# Antibody edits against an arabitol-specific enzyme IIB

The target is the arabitol-specific phosphotransferase system enzyme IIB component from Tetragenococcus.

Target sequence: MKKTIVIACATGVATSTVIANRVEDLCKKNNIEYQLIQCKVPEVGSYEDRADLIITSGKSPRKFKAVTIKATSYITGINDEQTDKDIINALQDS

Starting antibody Fv, with heavy (HC) and light (LC) chains each numbered sequentially: VH: QVQLVQSGAEVKKPGASVKVSCKASGYIFRVYYMNWVRQAPGQGLEWMGEIDADDGTTYYDEKFQGRVTMTRDTSISTAYMELSRLRSDDTAVYYCARTTARATDGFAYWGQGTTVTVSS VL: DIQMTQSPSFLSASVGDRVTITCRASQSIKDFLAWYQQKPEKAPKRLIYKNKPDPSGVPSRFSGSGSGTEFTLTISSLQPEDFATYYCQQTHSTLYTFGQGTKLEIK

Modelled complex:
């Protein structure tokens, strides 16, 4: 089943790209079919109802309708393997 | 395998408080909200509130506002629901429950329930 | 707040009957509705969500339909093990309101 993943960042094309590349690699390694949507945080509402996972670059301004993972570890390099596990666990939860 | 295991039955007097625990396993506890639902004898299911296991942020049904406190301890993957100033009509089975990754898919995982009896 | 009205509250039927339980929302909830089966002294078990069967395996005789404000759970041929109480739940937004339940007894 194809998973819809929303990546929401406040600013910075470079930050969004780093997160997107890591997420794509994880999905490919774990044989997860995916669709990836990159947007700004205020735009999450347009995709929220169909998202299987939401990934943000920072703190969320509100509760979203899907599990939301902060991917700041991909920017800092600290505990990024734990973020990998969080993402895969959420994507395999049906 | 997701499991939610709740604390045992409680008997309380009116005016007392009760604290029910829900120990989670088989998933990454901090990533999901925990929900609490109660069911009075012979009655339907009643959502009480939710807690973000990550940062402890709560949202309660107004019916319980001021009497319910939901907390968690991430170090032992456990959520708690405390109800104060108990009345006889708080006699119910209390459940913890979790959605899948999508909250709009409903509650896929339930604890076994904790019976709380409030009597004089 | 979204209110959920479930009907009937009580239903008696025979093995082999077709059973229909309805649930109405006070405002549109799109297709964000779940159905639960609860047997005595057990936690509720999710049967149907967004008109799809729970992936844990639900007998094909159970089906859900509807969108917007009106939803139906159908049991196409009632079996003895279907004796239970059934609940709908709106899963659209906070409060995640349950219907009051339908107790199904088998004659």

All structures and effects described here are computed predictions, with no binding measurements behind them.

## The CDR3 loops

Round 1: What does changing LC tyrosine 96 to asparagine do?

Prediction: The edit is expected to reduce affinity. LC Tyr96 hydrogen-bonds to target Lys63, which the shorter asparagine may not reach, though the variant's binding position is uncertain.

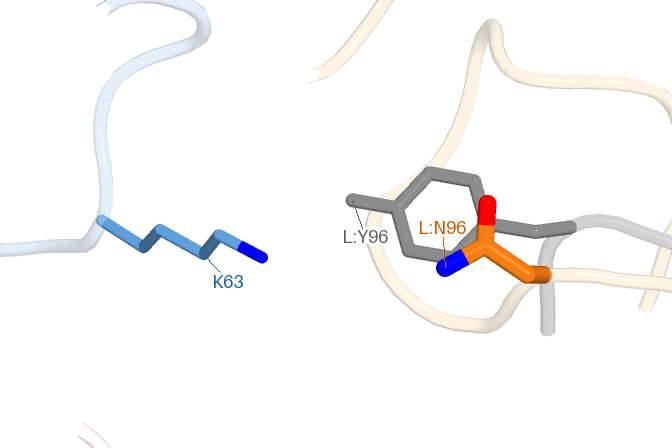
LC tyrosine 96 to asparagine near target Lys63, with the old side chain gray, the new one orange and the target blue. Only one of the repeated predictions is pictured each time, with dashes for its possible hydrogen bonds; the discussion ignores those that don't recur across predictions.

Round 2: How does HC alanine 101 to phenylalanine fare?

Prediction: Predicted affinity falls sharply. HC Ala101 rests against target Val67, and its backbone hydrogen-bonds to target Val67 and Asp93. No reliable complex emerges, but a bulky nonpolar ring could disrupt this close approach.

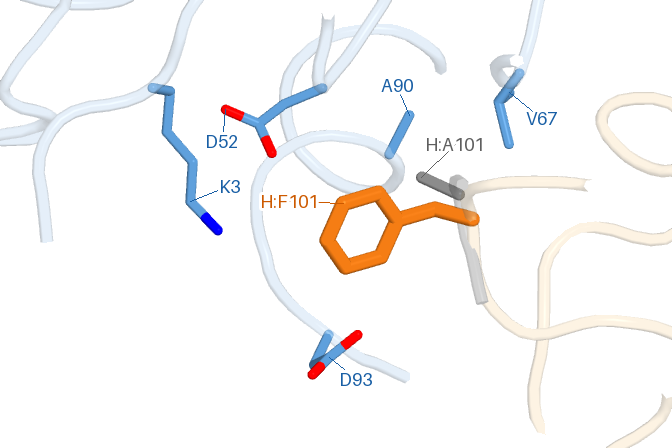
HC alanine 101 to phenylalanine near target Val67 and Asp93.

Round 3: What about HC arginine 98 to glutamine?

Prediction: This is predicted to weaken binding greatly. HC Arg98 forms a salt bridge with target Asp93. Neutral glutamine cannot, which probably explains the loss, although the new geometry is unclear.

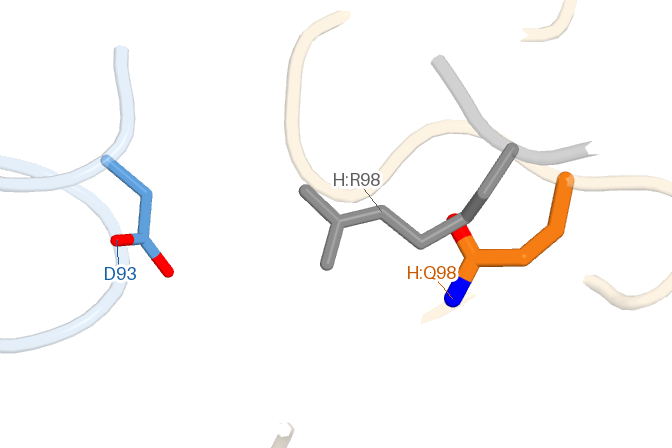
HC arginine 98 to glutamine near target Asp93.

Round 4: What follows from HC alanine 101 to glycine?

Prediction: Predicted affinity falls steeply, and the antibody cannot be placed with confidence. Glycine removes the methyl group beside target Val67 and adds flexibility, which may loosen the backbone pairing there.

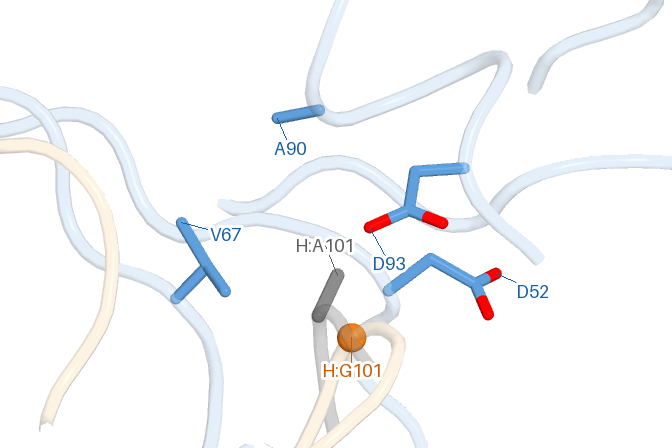
HC alanine 101 to glycine near target Val67 and Asp93.

Round 5: How does the target respond to HC arginine 102 to glutamate?

Prediction: The edit is predicted to diminish binding severely. HC Arg102 makes a salt bridge with target Asp52 and hydrogen-bonds to the backbone of target Arg50 and Ala51. Glutamate would likely repel the aspartate, though its placement is uncertain.

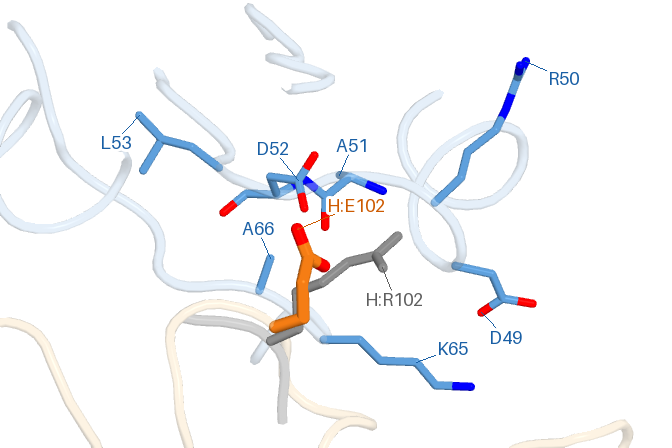
HC arginine 102 to glutamate, overlaid on the earlier pose, near target Arg50, Ala51 and Asp52.

Round 6: And HC alanine 101 to valine?

Prediction: Valine is expected to reduce affinity substantially. There is no dependable structure to inspect, but its branched side chain may crowd the backbone bonds to target Val67 and Asp93. The starting design remains the best design so far.

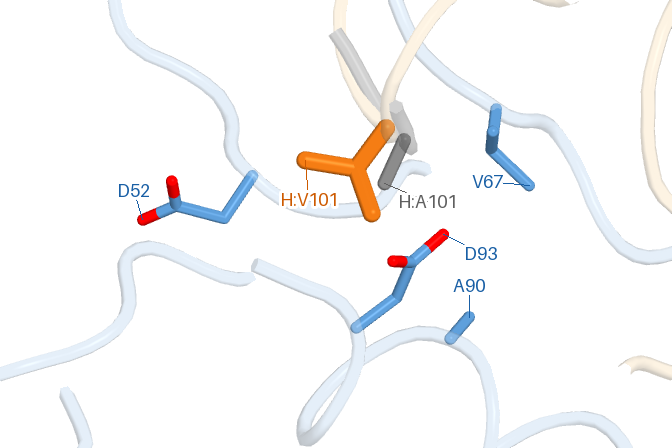
HC alanine 101 to valine near target Val67 and Asp93.

Round 7: What does HC alanine 101 to asparagine do?

Prediction: Predicted affinity rises sharply, and the edit is carried forward. HC Asn101 keeps alanine's contacts, adds a hydrogen bond to the backbone of target Asp52 and lies against target Asp93. A compact amide seems to fit while reaching a polar partner that nonpolar side chains cannot satisfy.

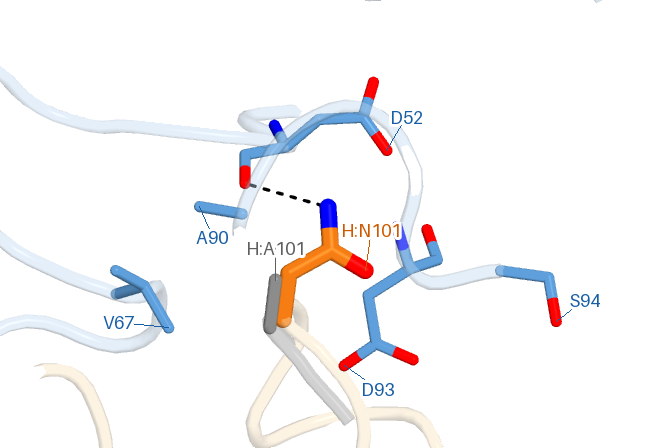
HC alanine 101 to asparagine near target Asp52, Val67 and Asp93.

Round 8: What if HC asparagine 101 to alanine accompanies LC phenylalanine 32 to tyrosine?

Prediction: The pair is predicted to weaken binding greatly and is dropped. In CDR1, LC Tyr32 adds a hydrogen bond to target Asp49, but HC Ala101 loses the one to the backbone of target Asp52. Round 7 suggests the return to alanine is responsible, leaving tyrosine's own effect unknown.

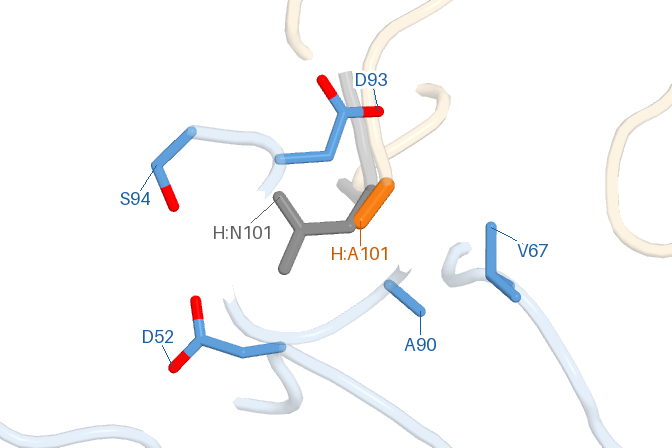
HC asparagine 101 to alanine near target Asp52, Val67 and Asp93.

Round 9: How does HC asparagine 101 to histidine compare?

Prediction: Predicted affinity falls far below that of the best design so far. HC His101 still pairs with target Val67, but bonds to the side chain of target Asp52 instead of its backbone. The site may need asparagine's particular size and geometry as well as its polarity.

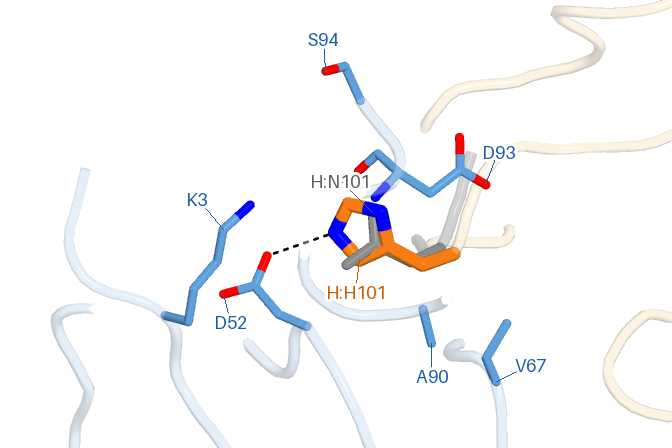
HC asparagine 101 to histidine near target Asp52, Val67 and Asp93.

Round 10: What comes of HC arginine 102 to serine?

Prediction: Serine is expected to reduce affinity heavily, and the complex is poorly defined. It is too short and lacks the charge to replace arginine's salt bridge with target Asp52. Together with round 5, this suggests that the long, positive side chain itself matters.

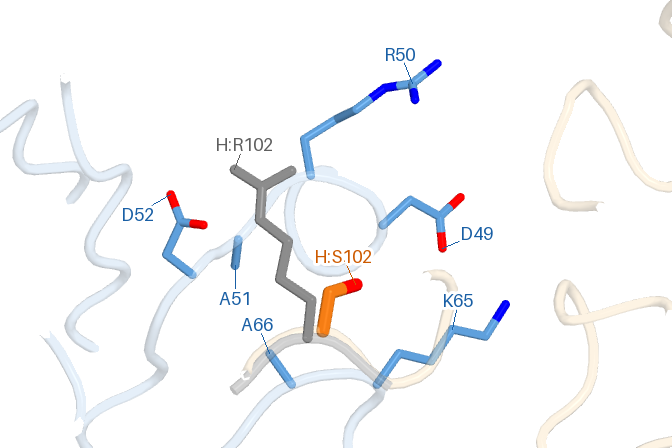
HC arginine 102 to serine near target Arg50 and Asp52.

## HC CDR2 and its CDR3 neighbor

Round 11: What happens with HC aspartate 52 to arginine plus HC alanine 103 to arginine?

Prediction: Together they are predicted to strengthen binding, and both are kept. HC Asp52 has no stable target partner, whereas HC Arg52 hydrogen-bonds to the backbone of target Thr68. HC Arg103 retains alanine's backbone pairing with target Lys65, bonds to the backbone of target Phe64 and touches target Ala66.

Arginine's long reach suits exposed backbone carbonyls, which may outweigh the like charges of HC Arg103 and nearby target Lys63. Neither edit can be credited alone.

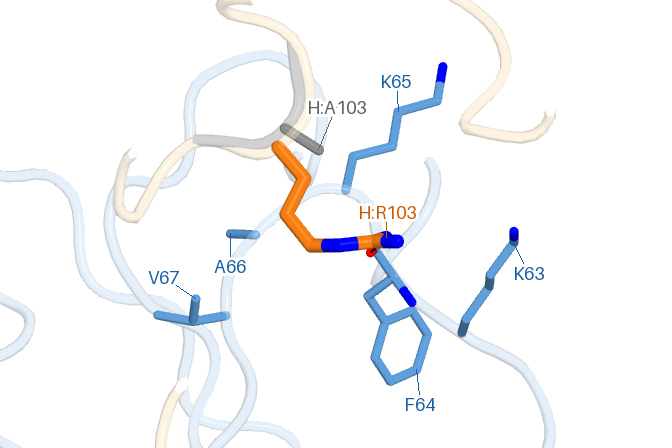
HC alanine 103 to arginine near target Lys63, Phe64, Lys65 and Ala66.

## The CDR1 loops and their surroundings

Round 12: What is the effect of HC tyrosine 32 to phenylalanine?

Prediction: The edit is predicted to boost binding and joins the best design so far. Either ring sits against target Val67 and Asp93, while neighboring HC Val31 now also meets target Ala90. Removing the hydroxyl may let the loop settle more closely on this partly nonpolar patch.

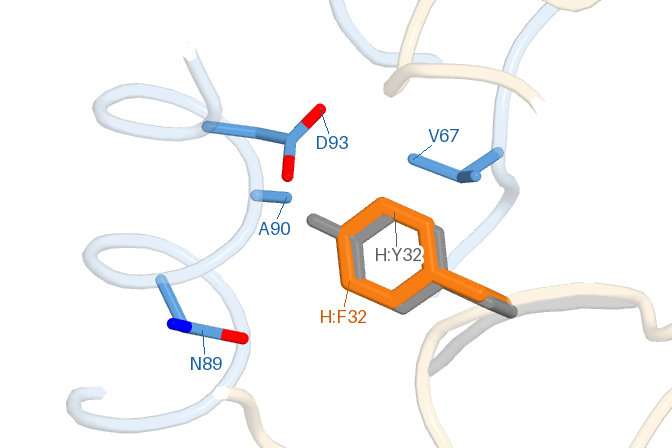
HC tyrosine 32 to phenylalanine near target Val67, Ala90 and Asp93.

Round 13: How do HC arginine 98 to tyrosine and LC phenylalanine 32 to leucine fare together?

Prediction: Predicted affinity falls steeply, with no trustworthy arrangement of the complex. The edits remove the charge that pairs with target Asp93 and the ring that leans on target Asp49. The first loss echoes round 3, but their shares cannot be separated.

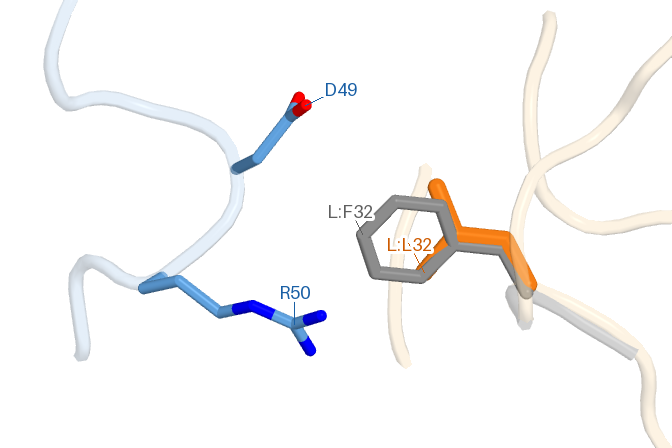
LC phenylalanine 32 to leucine, overlaid on the earlier pose, near target Asp49 and Arg50.

Round 14: What about HC tyrosine 27 to lysine with LC threonine 94 to alanine?

Prediction: The combination is predicted to diminish binding greatly. HC Tyr27 only grazes target Asn89, and lysine similarly brushes target Gln92. In CDR3, LC Ala94 loses threonine's hydrogen bonds to target Lys63, while HC Ile28 gives up much of its hold on the target helix. Either edit could be responsible.

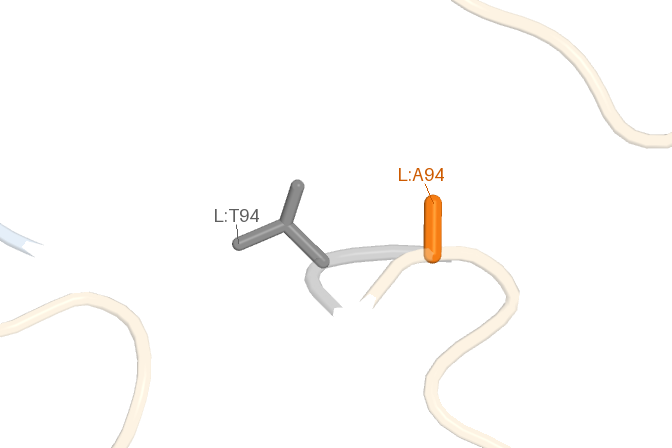
LC threonine 94 to alanine, with the old binder overlaid on the new pose and no target residue close enough to draw.

Round 15: What results from HC threonine 104 to glutamate with LC aspartate 31 to glutamine?

Prediction: These edits are expected to reduce affinity sharply. HC Thr104, in CDR3, rests on target Lys65, while LC Asp31 makes no consistent target contact. Glutamate might seem a natural partner for lysine, but the variant has no reliable pose, and the contacts leave the loss unexplained.

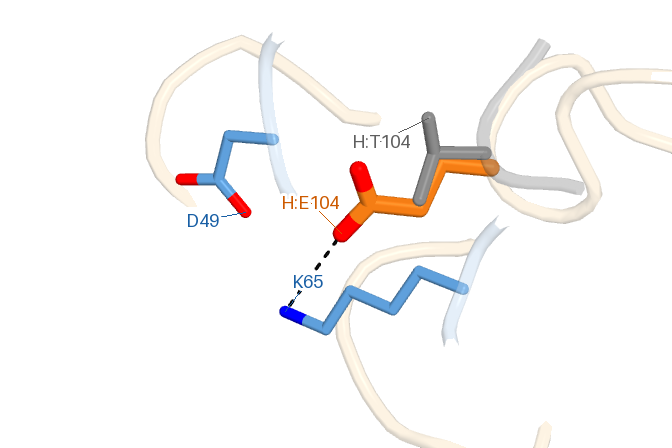
HC threonine 104 to glutamate near target Asp49 and Lys65.

Round 16: How does HC isoleucine 28 to histidine affect binding?

Prediction: It is predicted to weaken binding substantially. HC Ile28 lies along target Lys85, Asp86 and Asn89, with a backbone hydrogen bond to the last. Histidine loses that bond and trades packing against target Asp86 for a hydrogen bond, perhaps a poor exchange for a snug fit.

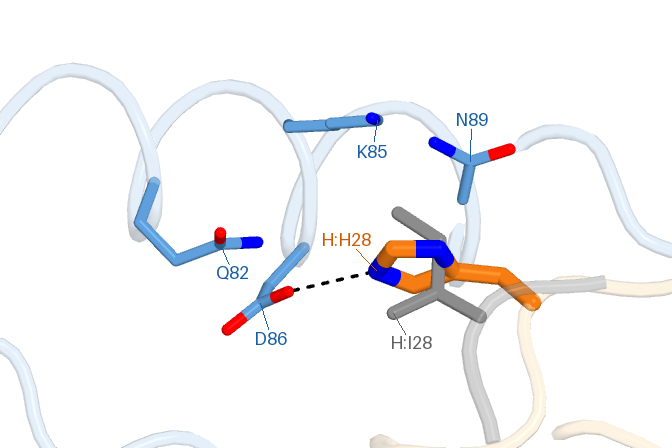
HC isoleucine 28 to histidine near target Lys85, Asp86 and Asn89.

Round 17: And HC phenylalanine 32 to methionine?

Prediction: Predicted affinity falls a long way. HC Met32 still touches target Val67 and Asp93 and also reaches target Ala90, but HC Ile28 loses contacts along the target helix. A rigid aromatic ring may support this loop better than a flexible chain.

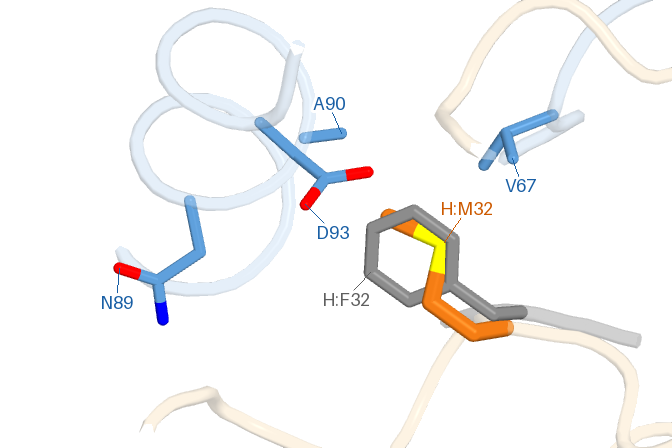
HC phenylalanine 32 to methionine near target Val67, Ala90 and Asp93.

Round 18: What does HC isoleucine 28 to tyrosine do?

Prediction: Predicted affinity is essentially unchanged, so isoleucine stays. Like histidine, HC Tyr28 loses the backbone bond to target Asn89, but it preserves the packing against target Asp86 and hydrogen-bonds to target Gln82 and Asp86. These contacts may offset those lost by HC Arg30 and HC Val31.

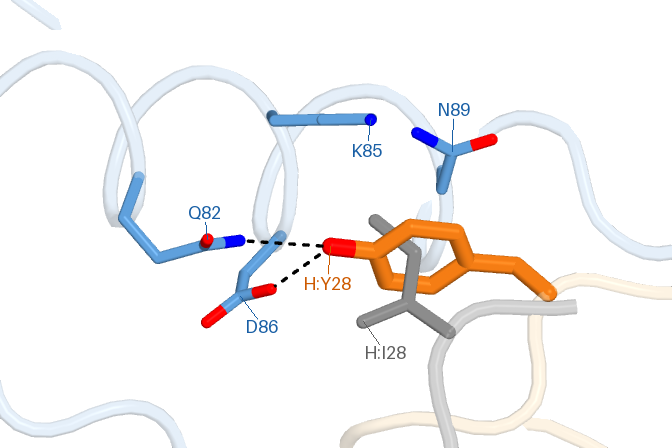
HC isoleucine 28 to tyrosine near target Gln82, Lys85, Asp86 and Asn89.

## The whole interface

The best design overall comes from round 12, with predicted affinity far above the start. It carries HC tyrosine 32 to phenylalanine, HC aspartate 52 to arginine, HC alanine 101 to asparagine and HC alanine 103 to arginine.

Its sequence: VH: QVQLVQSGAEVKKPGASVKVSCKASGYIFRVFYMNWVRQAPGQGLEWMGEIRADDGTTYYDEKFQGRVTMTRDTSISTAYMELSRLRSDDTAVYYCARTTNRRTDGFAYWGQGTTVTVSS VL: DIQMTQSPSFLSASVGDRVTITCRASQSIKDFLAWYQQKPEKAPKRLIYKNKPDPSGVPSRFSGSGSGTEFTLTISSLQPEDFATYYCQQTHSTLYTFGQGTKLEIK

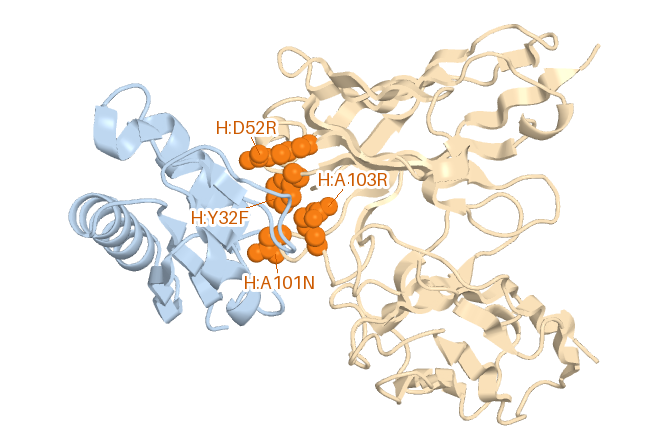
The final complex, with the target pale blue, the binder pale orange and side chains that differ from the start as orange spheres.

What does this target want from a binder?

The predictions favor an HC CDR3 that pairs its backbone with target Lys65 and Val67, with HC Arg98 and HC Arg102 meeting target Asp93 and Asp52, respectively. HC position 101 does best with asparagine's compact amide. Arginines at HC 52 and 103, favored as a pair, reach further stretches of target backbone.

Around this core, the predictions favor phenylalanine at HC 32 and isoleucine or tyrosine at HC 28, against the target helix. They also support keeping LC Tyr96. The case for LC Phe32, LC Thr94 and HC Thr104 is less certain because it rests on paired edits.

They argue against neutralizing HC Arg98 or HC Arg102, reversing the latter's charge, or placing glycine, valine, phenylalanine or histidine at HC 101. Histidine at HC 28 and methionine at HC 32 are also disfavored, even though each makes a new contact.